# Editing a minibinder against a DUF2087 domain-containing protein

The target is a DUF2087 domain-containing protein from Actinomycetes.

Target sequence: MEQDDSASADGTPADGQRPADWRPVVAALANRDARAVWAQLIADGAPASEMSPARQRRALALLESVGLVRRADGVHEPVDTAFRELLATSASLQPRRTGVERFLRPDGRIDRFPAAADDRAALLAHIGDRVLADGETVTERELTERLTRFGDDPVTLRRYLVDAGILVRTRSGSEYARADVPADS

Starting binder: MESREERAQRRLREIYEQAVEVAREGGNKELEKALLEYMLLIAEDLAERGMPAFYELAEEIREELRR

Predicted structure:
Amino acid sequence: MEQDDSASADGTPADGQRPADWRPVVAALANRDARAVWAQLIADGAPASEMSPARQRRALALLESVGLVRRADGVHEPVDTAFRELLATSASLQPRRTGVERFLRPDGRIDRFPAAADDRAALLAHIGDRVLADGETVTERELTERLTRFGDDPVTLRRYLVDAGILVRTRSGSEYARADVPADS
Amino acid sequence: MESREERAQRRLREIYEQAVEVAREGGNKELEKALLEYMLLIAEDLAERGMPAFYELAEEIREELRR
Repeated sequence: MEQDDSASADGTPADGQRPADWRPVVAALANRDARAVWAQLIADGAPASEMSPARQRRALALLESVGLVRRADGVHEPVDTAFRELLATSASLQPRRTGVERFLRPDGRIDRFPAAADDRAALLAHIGDRVLADGETVTERELTERLTRFGDDPVTLRRYLVDAGILVRTRSGSEYARADVPADS
Repeated sequence: MESREERAQRRLREIYEQAVEVAREGGNKELEKALLEYMLLIAEDLAERGMPAFYELAEEIREELRR
């Protein structure tokens, strides 16, 4: 049974310390006054002056409440890193998904195939370690059957493992094995 | 020296790029679309305020929304 290392990410938000939620930020930007005030701050560094003081105060309060605006020394300014700060807060409230776990479902199947070469290599190495033991040789059929545990397209995955040098095809071309350890020379 | 328009464009572009990156990392297409739509409205507002560089940013965002 696959163990979930992220007990704090069991889907139950903690009381008073909910995970960072994008919905309040999106709701704030849906507010026309808030958008107008935020645009003015980005452009001039000062709140919109054509809006009534009450509307302006409410728009600024909303923007501050969701982290889009900060007040420092009596001056309101946009938070240029607001979305990175929301991401960082969300990550600290949820278990950190590092390495290949970012690309896997809890059951170990591939959720998405990474675009970055280093991430692809790490994912393929992870799969190779679990599909074949060192010194084990299997037929193409058996390898393909084992690879179905990781996704719906085991033939393509097998090709990727060979192309990446994780698995090798034997001289006969009918069997597969783990690639030798790089330091065997 | 950075002009007022250049500073405003840099700020909004940085914010826009962060928002897209975060939404895509989370795999939340609804969030991505909503954020892009609001960033478009802001870029259009800034362009209408006499900052024509924001017309270019607005078109870039429209193109992204078509994907």

All structures and binding effects here are model predictions, not experimental findings.

## Candidate 1: Leu12Lys + Asp45Asn

Binder Leu12, in helix 1, grazes target Ile42, while Asp45, in helix 2, brushes target Ala36 and Ala39. Here's what the pair does: it sharply lowers predicted affinity. No reliable bound arrangement emerges, and the starting design remains the incumbent. A charge beside nonpolar Ile42 may be costly, but this candidate cannot separate the edits.

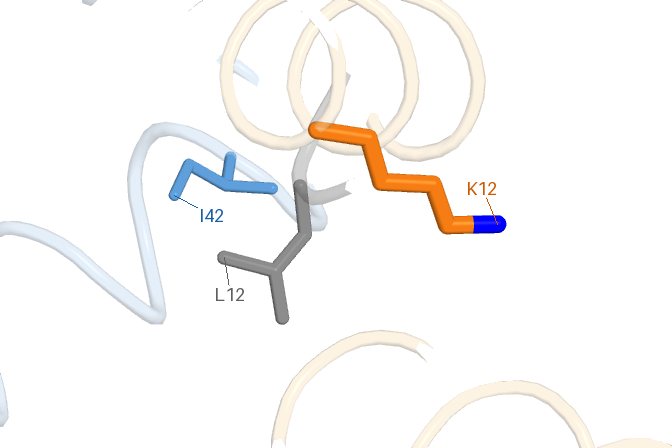
Leu12Lys overlaid on the earlier pose near target Ile42, with the old side chain gray, the new one orange and target residues blue. The close-ups each come from a single predicted structure, whose polar contacts are dashed; only those that persist from model to model count as bonds in the text.

## Candidate 2: Arg11Gln + Leu41His

Binder Arg11, in helix 1, lies against target Pro78 and forms a salt bridge with Asp80. Leu41, in helix 2, rests on target Arg35. The edits render the binder far less potent in predicted binding. The model cannot place it with confidence. Losing the salt bridge is a plausible cause, though histidine may contribute.

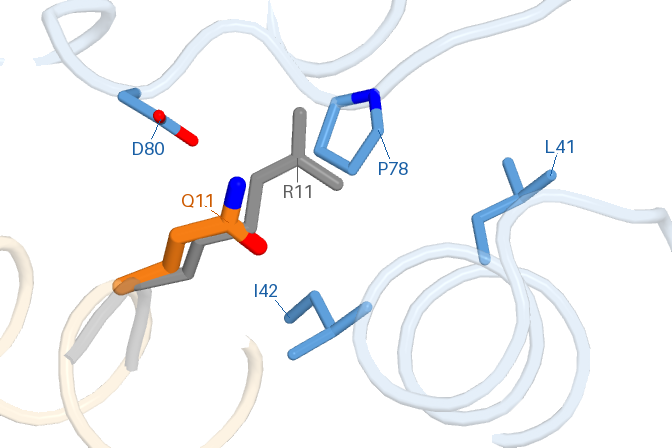
Arg11Gln overlaid on the earlier pose, with target Leu41, Ile42, Pro78 and Asp80.

## Candidate 3: Leu41Asp

Here Leu41Asp is examined, putting an acid where leucine meets target Arg35. Modelled binding is essentially unaffected, so the incumbent stays. Asp41 forms a salt bridge with Arg35, which may only repay the lost nonpolar contact.

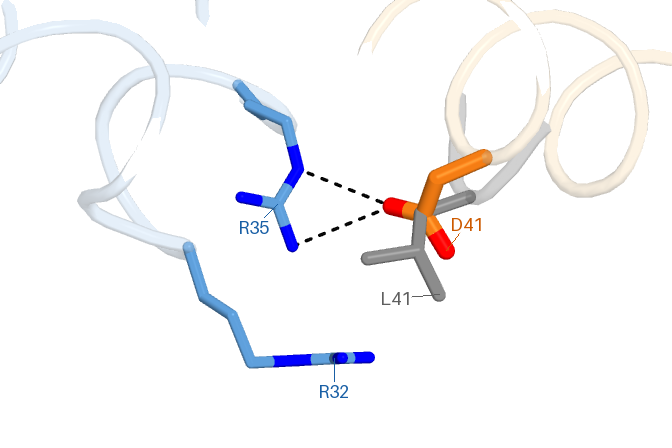
Leu41Asp with target Arg32 and Arg35.

## Candidate 4: Glu25Pro

Binder Glu25, in helix 1, just reaches target Leu87 and Arg112. According to the structural model, proline leaves binding about the same. Pro25 makes no lasting target contact. Proline often disrupts helices, but this peripheral site apparently tolerates it.

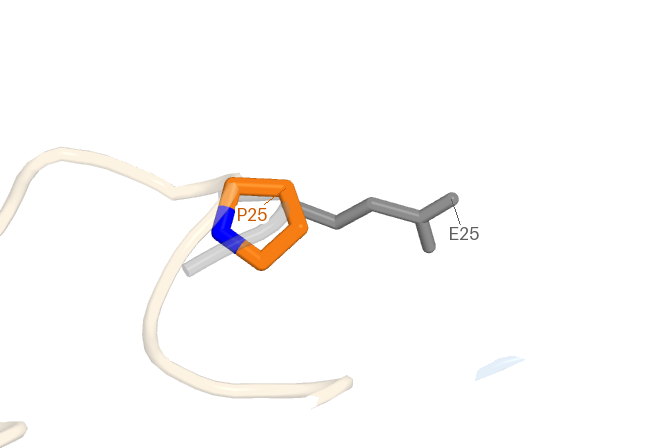
Glu25Pro, with the old binder overlaid on the new pose and no target residue close enough to draw.

## Candidate 5: Gly26Leu

Binder Gly26, in helix 1, has no consistent contact with the target. Predicted binding strength for the leucine variant seems higher than for the incumbent. Leu26 settles against target Trp22, and covering that aromatic ring probably helps, although contacts also shift elsewhere. Gly26Leu is carried forward.

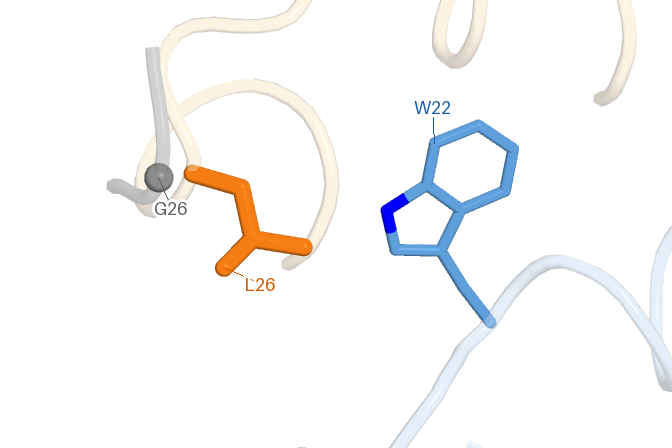
Gly26Leu with target Trp22.

## Candidate 6: Val22Leu + Ile42Met

Binder Val22, in helix 1, touches target Phe83 and Leu87. Binder Ile42, in helix 2, sits against target Arg35, Trp38 and Ala39. Here's what these edits do: they raise predicted affinity.

Leu22 now meets target Leu86 and Leu87, Met42 keeps the same partners, and binder Glu25 comes to rest on Leu87. The longer nonpolar side chains may fit the target helices better, but neither edit can be credited alone. Both join the incumbent.

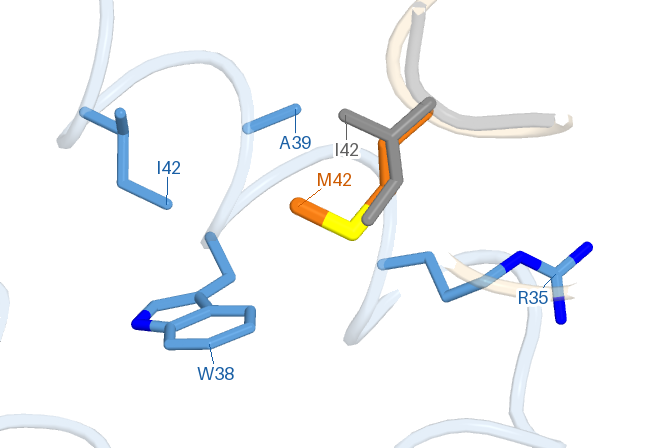
Ile42Met with target Arg35, Trp38, Ala39 and Ile42.

## Candidate 7: Ala19Arg

Binder Ala19, in helix 1, faces target Phe83 and touches it. Arginine renders the binder much less potent in modelled binding. Arg19 still contacts Phe83, but binder Arg11 loses its packing and backbone hydrogen bond with target Ile42. A long, charged side chain probably fits poorly here and displaces the helix.

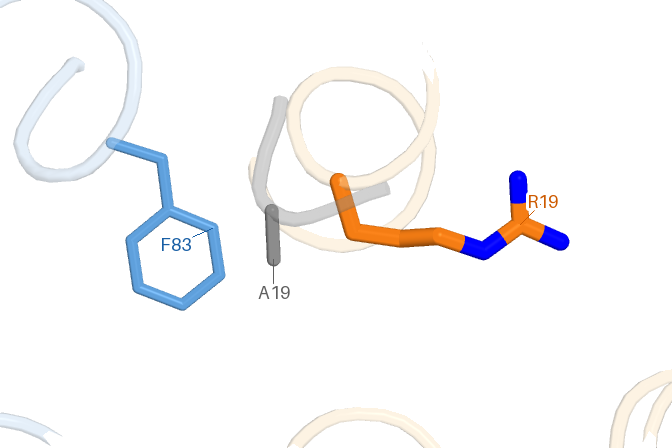
Ala19Arg with target Phe83, the old binder overlaid on the new pose.

## Candidate 8: Asp45Asn

Here Asp45Asn is examined alone, at a binder position that now only skims target Ala36. Computed binding is practically unaffected. Asn45 has no stable partner on the target. This points to Leu12Lys as the likelier problem in candidate 1, although the incumbent has since changed.

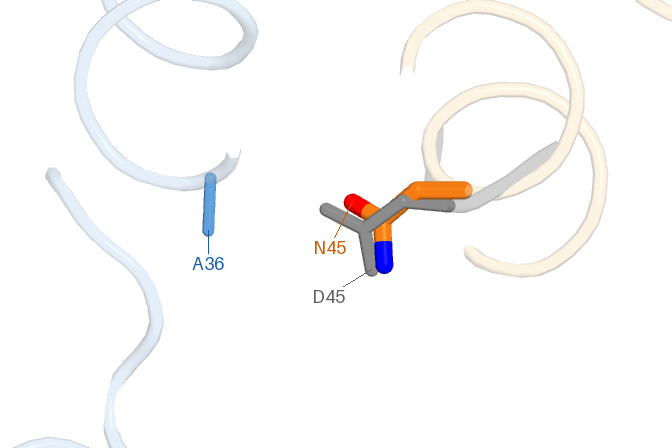
Asp45Asn with target Ala36.

## Candidate 9: Tyr38Ile

Binder Tyr38, in helix 2, spans target Val26, Leu29, Ala30 and Arg35. According to the structural model, isoleucine leaves binding roughly unchanged. Ile38 retains only Val26 and Leu29, which suggests that nonpolar cover of this patch matters more than the ring's full reach.

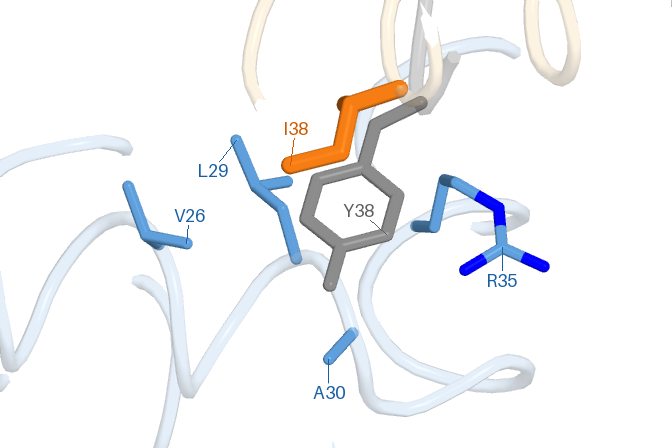
Tyr38Ile with target Val26, Leu29, Ala30 and Arg35.

## Candidate 10: Leu41Tyr

Binder Leu41, lying against target Arg35, becomes tyrosine. Predicted binding strength seems level with the incumbent's. Tyr41 keeps Arg35 and also reaches target Arg32. Since leucine, aspartate and tyrosine fare alike, this is probably a permissive edge position.

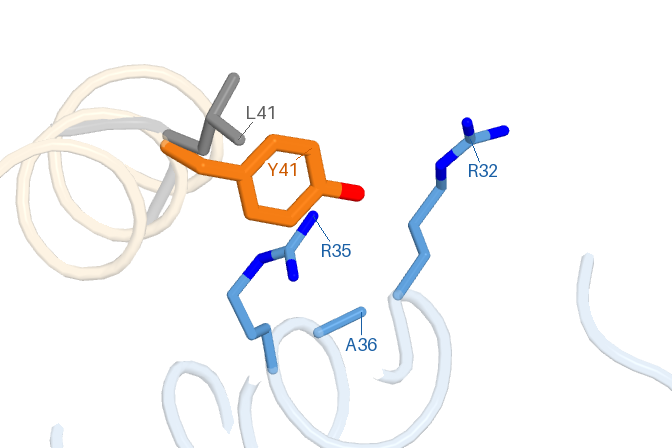
Leu41Tyr with target Arg32, Arg35 and Ala36, the old binder overlaid on the new pose.

## Candidate 11: Tyr38Asp

Binder Tyr38, still covering target Val26, Leu29, Ala30 and Arg35, becomes aspartate. Here's what that does: it greatly lowers predicted affinity. Asp38 touches only Leu29. Isoleucine shows that the ring is dispensable, so the likely fault is a short, charged group on a nonpolar patch.

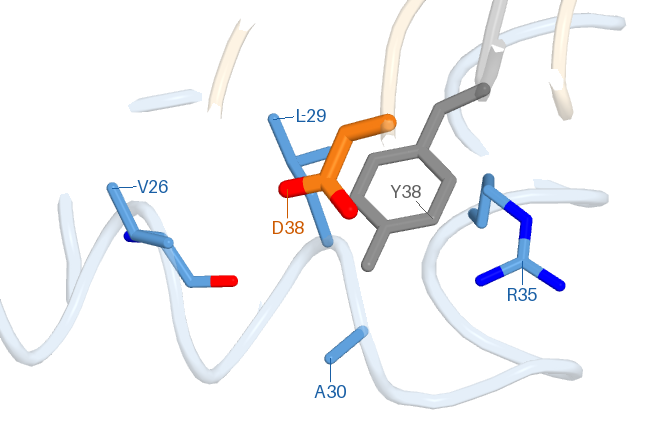
Tyr38Asp with target Val26, Leu29, Ala30 and Arg35.

## Candidate 12: Gln18Phe

Binder Gln18, in helix 1, hydrogen-bonds to the backbone of target Asp80 and Arg84 and leans on Arg84. Phenylalanine is predicted to render the binder neither appreciably more nor less potent. Phe18 lies against target Phe83, Arg84 and Leu87, so new packing may offset the lost hydrogen bonds.

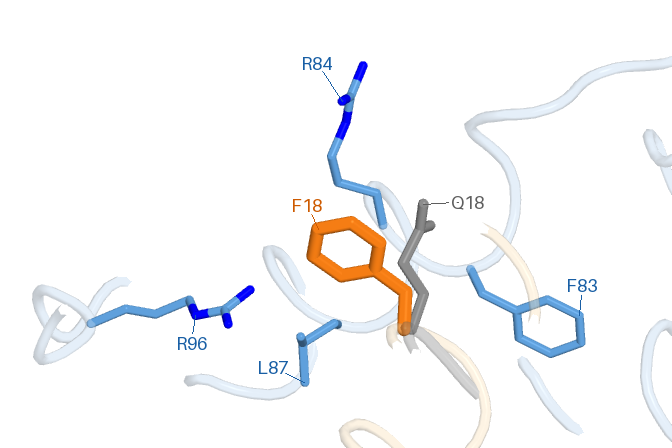
Gln18Phe with target Phe83, Arg84, Leu87 and Arg96, the old binder overlaid on the new pose.

## Candidate 13: Glu25Asp + Leu46Glu

Here edits in helices 1 and 2 are examined together. Binder Glu25 contacts target Leu87, and Leu46 covers target Ala39 and Ala43. Predicted binding is severely diminished.

Both new residues keep those partners, but Glu46 brings negative charge close to target Asp44. Repulsion and the cost of stripping water from a carboxylate are plausible causes. The tolerance of proline at position 25 also points toward Leu46Glu, without isolating it.

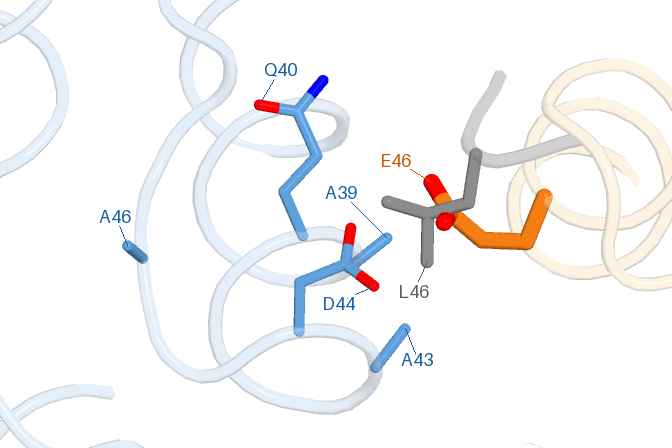
Leu46Glu with target Ala39, Gln40, Ala43, Asp44 and Ala46.

## Candidate 14: Met39Phe

Binder Met39, in helix 2, contacts target Phe83. According to the structural model, phenylalanine increases binding. Phe39 meets both Trp38 and Phe83 of the target, and binder Leu22 also reaches Phe83. A rigid ring probably fills this aromatic site better than flexible methionine. The incumbent takes on Met39Phe.

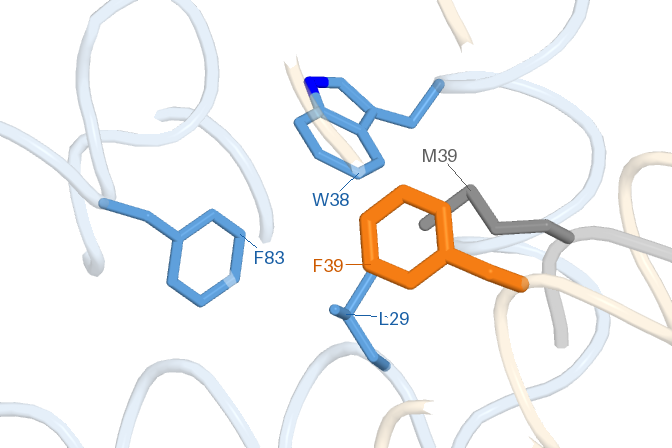
Met39Phe with target Leu29, Trp38 and Phe83.

## Candidate 15: Leu26Met

Binder Leu26 rests on target Trp22. Computed binding strength for the methionine variant seems on a par with the incumbent's. Met26 keeps that contact, suggesting that either nonpolar side chain covers the ring adequately.

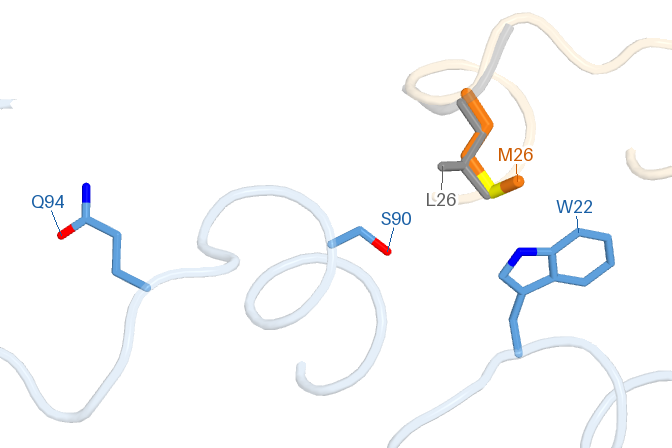
Leu26Met with target Trp22, Ser90 and Gln94.

## Candidate 16: Glu21Asp

Binder Glu21, in helix 1, lies alongside target Leu87. Here's what shortening it does: it keeps predicted affinity nearly unchanged. Asp21 scarcely reaches Leu87, so that contact probably contributes little.

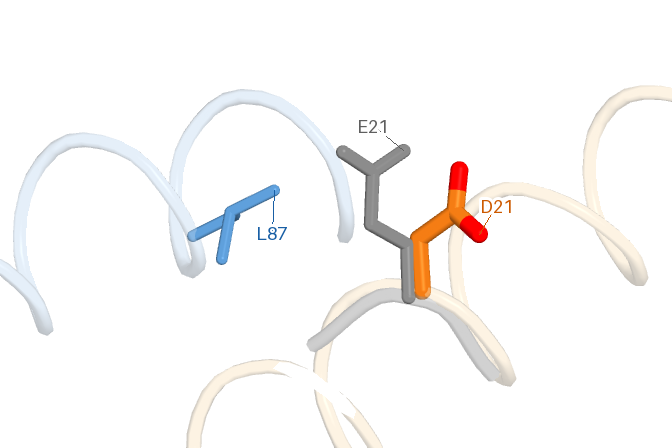
Glu21Asp with target Leu87.

## Candidate 17: Leu35Tyr

Binder Leu35, in helix 2, touches target Phe83. In the model, tyrosine renders the binder about as potent as before. Tyr35 adds target Val26 and Leu29, while binder Leu22 loses Phe83. The gains and losses may cancel, and the incumbent stays.

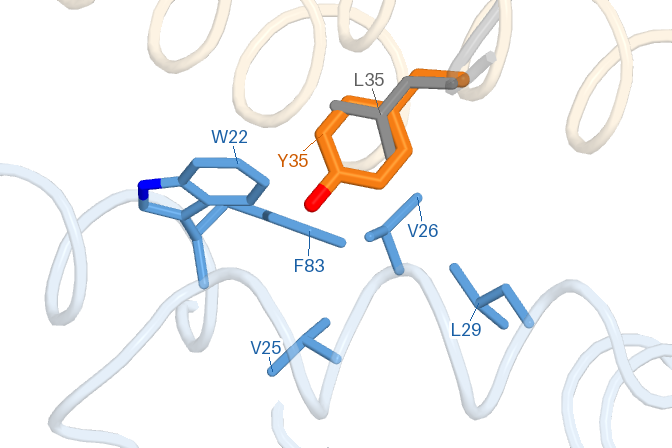
Leu35Tyr with target Trp22, Val25, Val26, Leu29 and Phe83.

## The final design: Val22Leu + Gly26Leu + Met39Phe + Ile42Met

The best design overall has a confidently modelled interface and is predicted to bind far better than the start.

Final sequence: MESREERAQRRLREIYEQAVELARELGNKELEKALLEYFLLMAEDLAERGMPAFYELAEEIREELRR

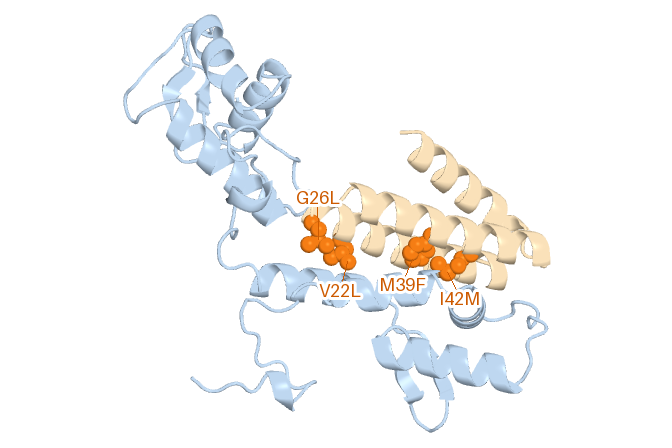
The final complex, with the target pale blue, the binder pale orange and side chains that differ from the start as orange spheres.

## What this target wants

The predictions favor nonpolar side chains from binder helices 1 and 2 over target Trp22, Trp38, Phe83 and their neighbors. On the binder, that means leucine or methionine at 26, phenylalanine at 39, tyrosine or isoleucine at 38, and Leu22 with Met42, tested only as a pair. Binder Ile15 also contacts Trp38 and Phe83 but is never varied.

They favor keeping small Ala19 and, on the weaker evidence of paired edits, nonpolar Leu12 and Leu46 and the salt bridge from Arg11 to target Asp80. Binder positions 18, 21, 25, 35, 41 and 45 accept the single edits tried without clear gain, even when new contacts form.

The main thing to avoid, according to the predictions, is new charge against the target's nonpolar surface: at binder positions 19 and 38, probably at 12, and probably at 46, where an acid also approaches target Asp44.